# Editing a minibinder against the flagellar protein FliJ

The surface covered by the binder lay along two helices of FliJ from Ectothiorhodospiraceae and the loop between them. It offered a strip of aromatic and aliphatic side chains bordered by glutamates and arginines.

Target sequence: MTRSKRMQPVANVVHNRQQNAARVMGERQRALDDQQNRLQELNNYRDEYARRFEDGGESMAGINMRDYRLFLSRLNEAIEEQARRVELARAALEQSRGQWTATRVHSDAVNKVVERMQADERRDEDRREQKENDEFGQRPRRPHDK

Starting minibinder, 71 residues: MDELVEEVRRALSPSEASMFLGFYRLAMAAVDREVAADGDDGDDAPRRRRRKRARVGRIARWILEYMISRR

Structure prediction before any mutation:
């Protein structure tokens, strides 16, 4: 078994890590998109909630000014927390992009090592074949005498 | 649904639970009024109701999640 063939399991592991890093990055992009959509929905709902109460159309069925202000305060706090979650998701995406880049660098390095091993093995095989051909040509024996 | 009501009462103080459920019921009633006002559109009314109710449900669960996390 050649040295390059013994390296094939290593190359397979590095390739799998690169594919896994790409999958993680895609998951993080989707998570960021979801968190951004949630933030937008919360902002839109707060505006609708405040407009309903301020327009004075309905008394909001048993909700007084104190309860209105308390719920609006909780809603604003939820929006602030959601904005922080968006930033965390953005940072996680950036981290996963860095991990993916590292796996590409590692994959390229392993491929270069394998390519060098294969080139060396080809040169060694050519040299061995040339030496065997020279030695065989120096034996003027009929094949059947073997 | 009753699962949300039970979760709210379990997770929040009685006064916060009352406030939350009051707003939740009001939001759902507003959806019903909006769909009834637009309901002469025929075939789309049940889908609009379901979509609007799902939105209120998502928002309510998100707010509950944040209120729990503050405790």
């Amino acid at each position: 078994m050649t040295r390059s063939k013994r390296m094939q399991p290593v190359a397979n592991v590095v390739h799998n890590r690169q594919q896994n890093a790409a999958r993680v990055m895609g998951e993080r992009q989707r998570a960021l998109d979801d968190q951004q959509n949630r933030l937008q929905e919360l902002n839109n709902y707060r505006d609708e909630y405040a407009r309903r109460f301020e327009d004075g159309g309905e008394s909001m069925a048993g909700i007084n000014m104190r309860d209105y202000r308390l719920f609006l305060s909780r809603l604003n706090e939820a929006i602030e927390e959601q904005a922080r979650r968006v930033e965390l998701a953005r940072a996680a995406l950036e981290q996963s992009r860095g991990q993916w880049t590292a796996t590409r660098v590692h994959s390229d390095a392993v491929n270069k090592v394998v390519e060098r091993m294969q080139a060396d093995e080809r040169r060694d095989e050519d040299r061995r074949e040339q030496k065997e051909n020279d030695e065989f040509g120096q034996r003027p024996r009929r094949p059947h005498d073997k | 649904m009753d699962e949300l009501v039970e979760e709210v009462r379990r997770a929040l103080s009685p006064s916060e639970a009352s406030m939350f459920l009051g707003f939740y019921r009001l939001a759902m009633a507003a959806v019903d009024r909006e769909v009834a006002a637009d309901g002469d559109d025929g075939d789309d009314a049940p889908r609009r109701r379901r979509r609007k109710r799902a939105r209120v449900g998502r928002i309510a669960r998100w707010i509950l999640e944040y209120m729990i996390s503050r405790r």

Nothing was measured in a laboratory: all structures and outcomes were computed. Each mutant was made from, and compared with, the incumbent, the best design so far.

## F23Y/A27S/R58G

F23Y/A27S/R58G left the predicted hold on FliJ far looser. Binder Tyr23 kept the aromatic contacts of Phe23 and hydrogen-bonded to the backbone of target Tyr45, which Ser27 also met, but Gly58 gave up a salt bridge to target Glu41. The binder shifted and lost further salt bridges, with no single edit identifiable as the cause.

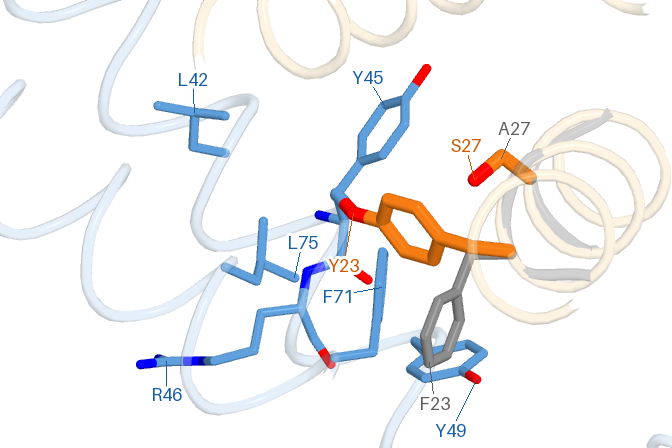
F23Y and A27S near target Tyr45, Tyr49 and Phe71, with the old binder laid onto the new pose (old side chains gray, new orange, target residues blue). These views use one predicted model apiece and draw its polar contacts as dashes; the discussion ignores those that don't recur across predictions.

## I63K

The I63K mutation severely compromised predicted affinity. Binder Ile63 had rested against target Phe71 and Leu75, whereas the mutant could not be placed reliably, probably because burying a charge in this nonpolar patch is costly.

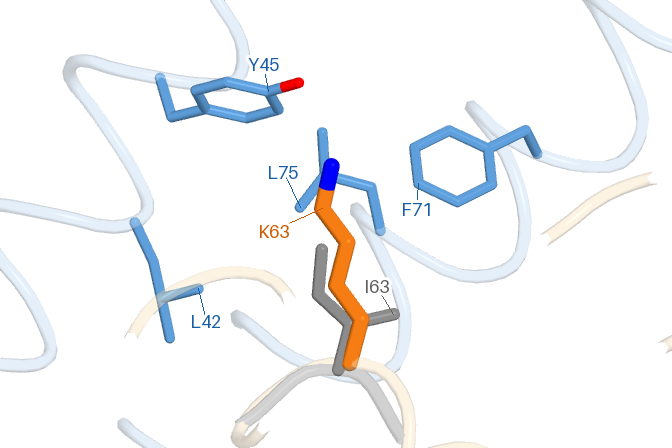
I63K laid onto the earlier pose, beside target Phe71 and Leu75.

## F23Y/E34Y/Y66F

With F23Y/E34Y/Y66F, the modelled hold was looser. Binder Tyr23 lost contact with target Tyr49, and Tyr34 exchanged a salt bridge to target Arg52 for packing and a hydrogen bond to target Glu58. Binder Phe66 lacked the hydroxyl that had bonded to target Gln82.

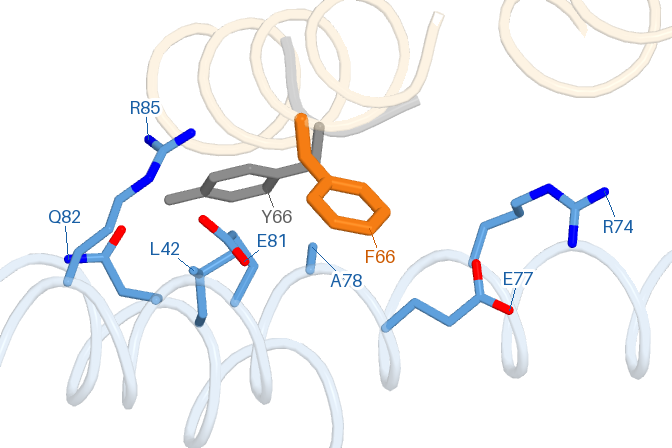
Y66F beside target Glu77, Ala78, Glu81 and Gln82.

## A30M

The A30M mutant was expected to bind much as the incumbent did. Binder Ala30 had only grazed target Arg52; methionine lay against it, but this contact with a flexible, charged side chain apparently added little.

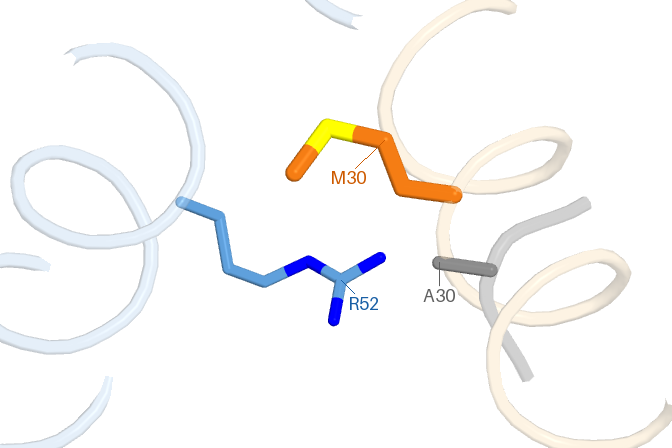
A30M beside target Arg52.

## L26W/R55Q/W62Q

The L26W/R55Q/W62Q variant was computed to bind far less strongly. Binder Trp26 reached beyond target Ile63 to Tyr49, Met60 and Ala61, but Gln55 lost the salt bridge to target Glu48, and Gln62 no longer met target Glu41. Removing the broad indole at binder position 62 may have outweighed the added packing.

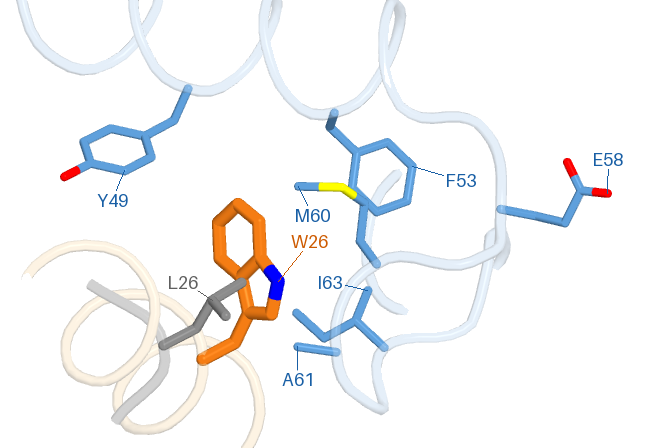
L26W among target Tyr49, Met60, Ala61 and Ile63.

## Y66W

Y66W left the predicted grip much weaker. Binder Tyr66 had fitted among target Leu42, Ala78, Glu81, Gln82 and Arg85. With tryptophan no dependable complex emerged, suggesting that the larger ring did not fit.

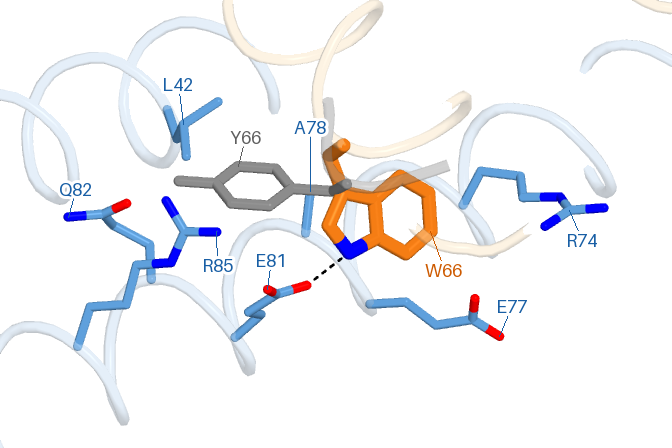
Y66W among target Leu42, Ala78, Glu81 and Gln82.

## R33A/W62R/R70Q

The R33A/W62R/R70Q edits sharply reduced predicted affinity, and the binder's placement became uncertain. Binder Arg33 had scarcely reached the target, while Arg70 had paired with target Glu77. Binder Trp62 had covered target Arg38, Glu41 and Leu42, so arginine there plausibly sacrificed packing and brought like charges together.

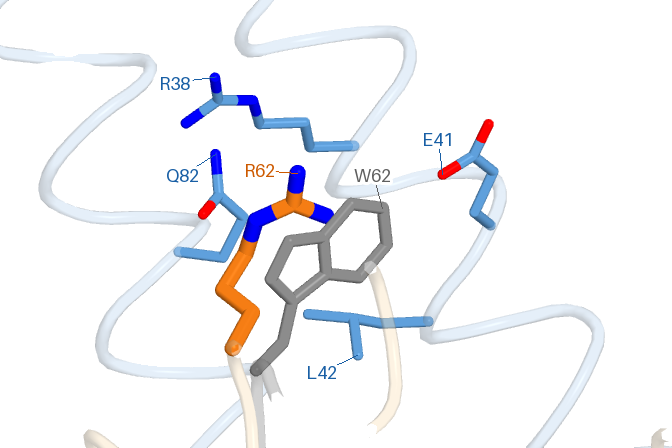
W62R near target Arg38, Glu41 and Leu42.

## G22A/E65I/R70Y

After G22A/E65I/R70Y, the modelled hold was far looser. Binder Ala22 brushed target Ile63, and Tyr70 traded its salt bridge for packing on target Glu77 and Glu81 and a hydrogen bond to Arg84. Binder Ile65 forfeited salt bridges to target Arg38 and Arg85, which may have contributed to the accompanying shift in pose.

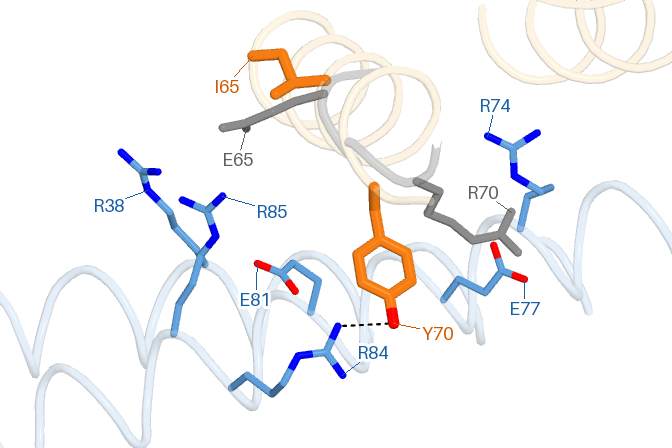
R70Y and E65I near target Arg38, Glu77, Arg84 and Arg85.

## Y66F

The Y66F mutant was expected to bind about as avidly as the incumbent. The ring lost its hydrogen bond to target Gln82 but lay against Glu77, Ala78 and Glu81. The hydroxyl thus seemed dispensable, pointing to F23Y, E34Y or the combination as the source of the loss in F23Y/E34Y/Y66F.

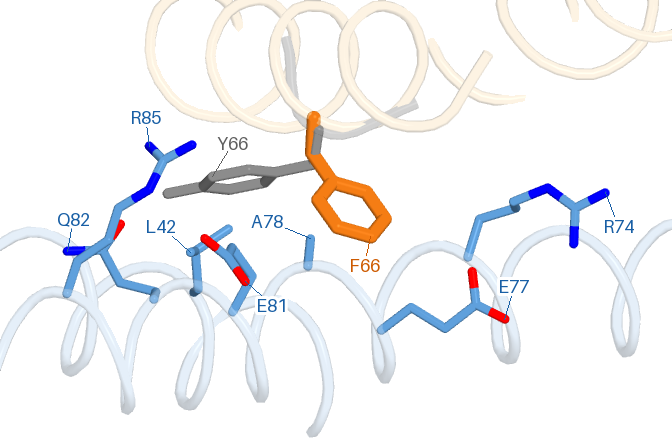
Y66F near target Ala78, Glu81 and Gln82.

## R55I/Y66V/R70D

The R55I/Y66V/R70D variant was computed to bind much less strongly, with no trustworthy pose. It removed the binder arginines that had paired with target Glu48 and Glu77, along with the ring over target Ala78. Their separate costs were unresolved.

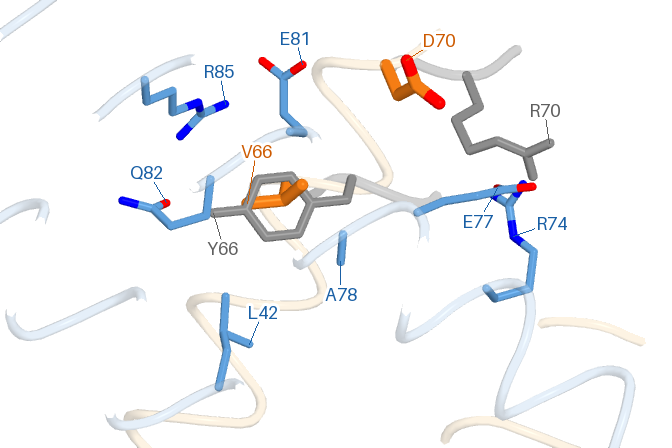
Y66V and R70D near target Arg74, Glu77 and Ala78.

## R55Q

R55Q left the predicted hold essentially as it was. Binder Gln55 lost the salt bridge to target Glu48 and only skimmed Glu41, while binder Tyr66 gained a hydrogen bond to target Arg38. The bridge appeared expendable, so its loss alone was unlikely to explain L26W/R55Q/W62Q.

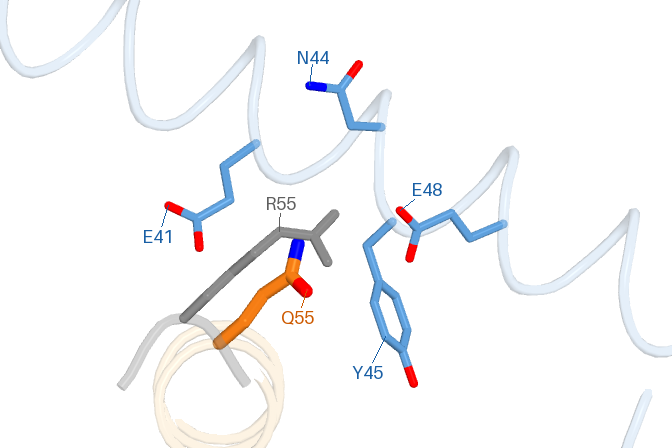
R55Q near target Glu41, Tyr45 and Glu48.

## R55N/I59W/W62Y

The R55N/I59W/W62Y edits greatly compromised predicted affinity and left the pose unresolved. Besides removing the bridge to target Glu48 and shrinking the ring at binder position 62, they put tryptophan where Ile59 had nestled against target Leu42 and Tyr45, possibly crowding the interface.

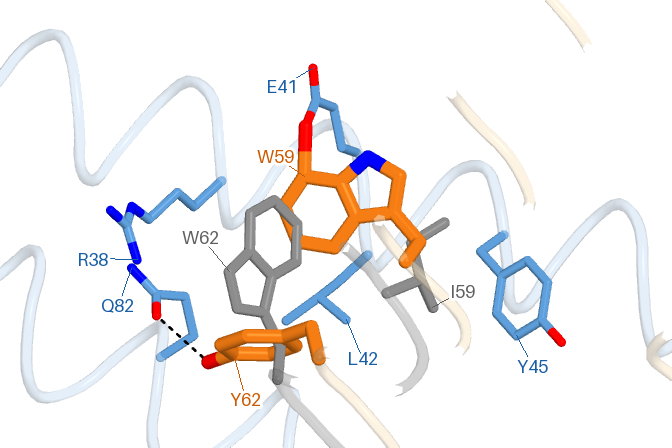
I59W and W62Y near target Arg38, Leu42 and Tyr45.

## R33Y/E34Y/I59L

With R33Y/E34Y/I59L, the modelled hold was far looser, and no reliable pose remained to explain why. Binder Arg33 had been marginal. Losing the bridge from Glu34 to target Arg52, or the β-branched shape of Ile59 against target Leu42 and Tyr45, could have mattered.

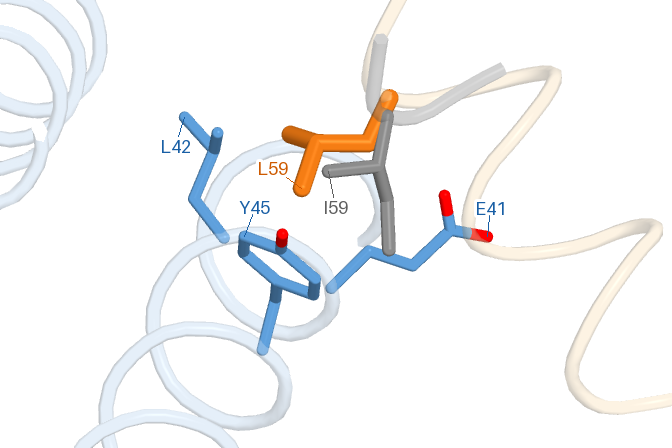
I59L beside target Glu41, Leu42 and Tyr45.

## L26H

The L26H mutant was expected to bind more avidly, and it became the incumbent. Histidine contacted target Ile63 as leucine had, while binder Tyr66 moved its hydrogen bond from target Gln82 to Glu77. These contacts did not clearly explain the gain, although a polar ring may suit the backbone of the target's loop.

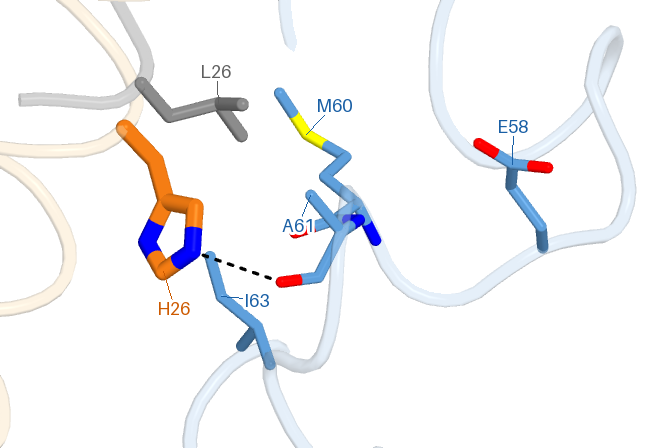
L26H beside target Met60, Ala61 and Ile63.

## F23L/H26N/R55Y

The F23L/H26N/R55Y variant was computed to bind far less strongly than the new incumbent. Binder Leu23 met target Ile63 and Phe71 but no longer reached Tyr45 or Tyr49. Binder Asn26 added target Met60, and Tyr55 replaced its salt bridge with packing and backbone hydrogen bonds at target Glu41 and Tyr45. These additions apparently could not make up for the side chains removed.

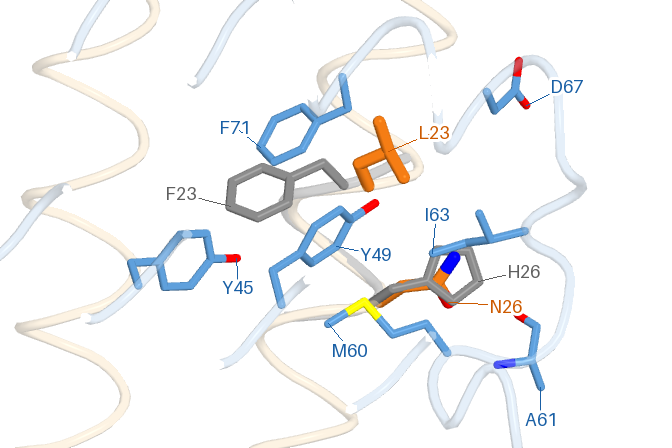
F23L and H26N near target Tyr49, Met60, Ile63 and Phe71.

## F23M/A60F/I63V

F23M/A60F/I63V left the predicted hold tighter, and all three edits joined L26H in the incumbent. Binder Met23 relinquished target Tyr45, kept Tyr49 and Phe71, and added Ile63, Asp67 and Tyr68. Binder Phe60 reached target Tyr45 and Phe71, where alanine had made no lasting contact, and Val63 retained target Phe71 and Leu75 while adding Arg74. The edits plausibly repacked the hydrophobic centre together, and none could be credited alone.

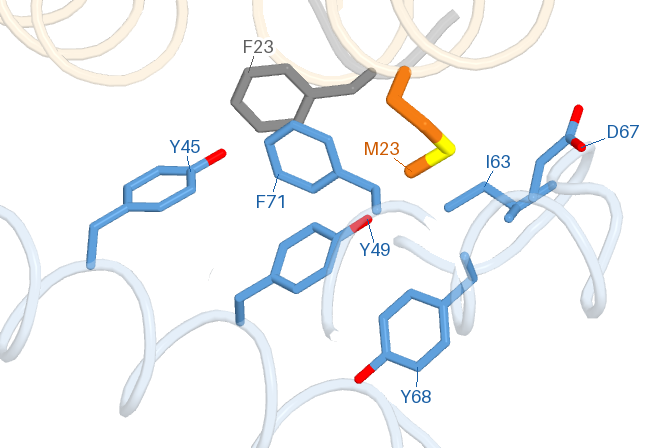
F23M among target Tyr49, Ile63, Asp67, Tyr68 and Phe71.

## F20L/M23Q/I59V

The F20L/M23Q/I59V edits largely spared predicted affinity but were not retained. Binder Leu20 still met target Phe71, Gln23 exchanged much of its packing for a hydrogen bond to target Tyr49, and Val59 kept only target Tyr45. The new bond may have offset the thinner packing.

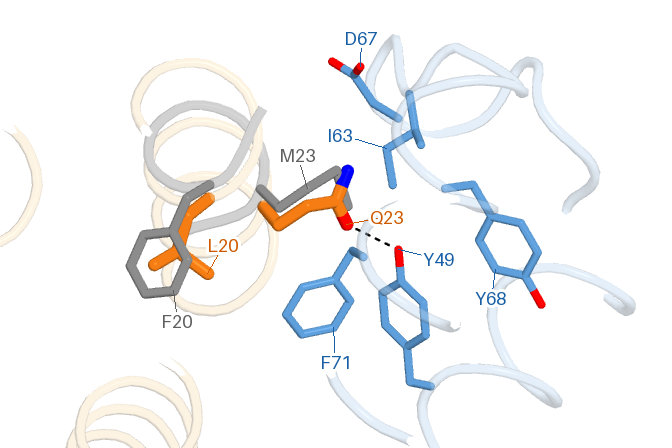
M23Q and F20L near target Tyr49 and Phe71.

## R33A/I59V/R70Q

With R33A/I59V/R70Q, the modelled hold was neither appreciably tighter nor looser. Binder position 33 stayed off the interface, Val59 lost target Glu41 and Leu42, and Gln70 gave up both packing and charge repulsion with target Arg74. This tolerance implicated W62R in the earlier R33A/W62R/R70Q loss, although the incumbent had since changed.

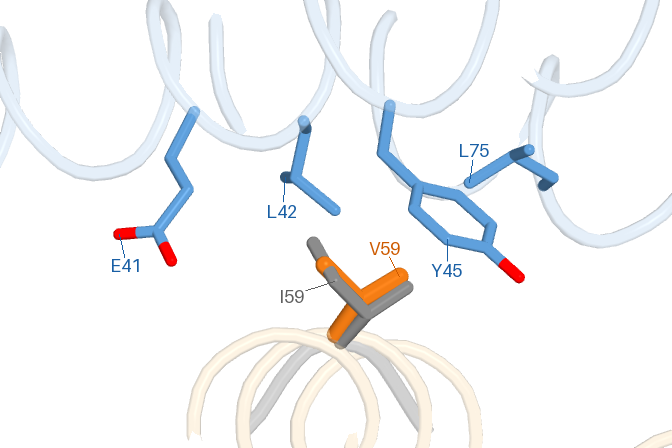
I59V near target Glu41, Leu42 and Tyr45.

## F20D/R33P/R70H

The F20D/R33P/R70H mutant was expected to bind far less avidly. Binder Asp20 abandoned target Phe71, while Pro33 and His70 merely brushed target Arg52 and Arg84, respectively. The pose shifted, and binder Met19 and Met23 lost hydrophobic contacts. A carboxylate beside the nonpolar patch and a proline within a helix were both plausible causes.

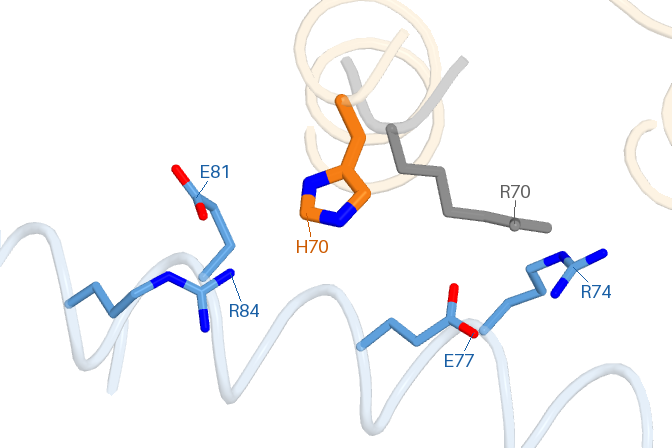
R70H near target Arg74, Glu77 and Arg84.

## L26H/F23M/A60F/I63V and the preferences of FliJ

The best design overall carried L26H/F23M/A60F/I63V and was predicted to bind more strongly than the start, through a confidently modelled interface.

Final sequence: MDELVEEVRRALSPSEASMFLGMYRHAMAAVDREVAADGDDGDDAPRRRRRKRARVGRIFRWVLEYMISRR

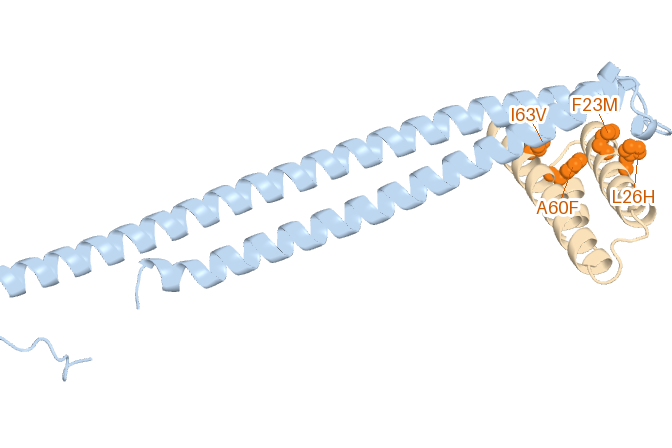
The final complex, with the target pale blue, the binder pale orange and side chains differing from the start as orange spheres.

The predictions favored a hydrophobic centre over target Tyr45, Tyr49, Phe71 and Leu75, supplied by binder Met19, Phe20, Met23, Ile59, Phe60 and Val63. Compact, β-branched side chains suited binder positions 59 and 63, and leucine at 20 and glutamine at 23 were tolerated together. Histidine was preferred to leucine at 26, and in the final model it hydrogen-bonded to the backbone of target Ala61.

Beside this centre, the predictions favored keeping binder Trp62 and either tyrosine or phenylalanine at 66. Binder Glu16, Arg58 and Glu65 paired with target Arg74, Glu41 and Arg38, respectively, though none was edited alone, while binder Arg55 and Arg70 could give way to glutamine. The clearest things to avoid in the binder were lysine at 63 and tryptophan at 66. Combined edits also argued, less directly, against replacing Trp62, Arg58 or Glu65, and against aspartate at 20, tyrosine at 23, proline at 33, and leucine or tryptophan at 59.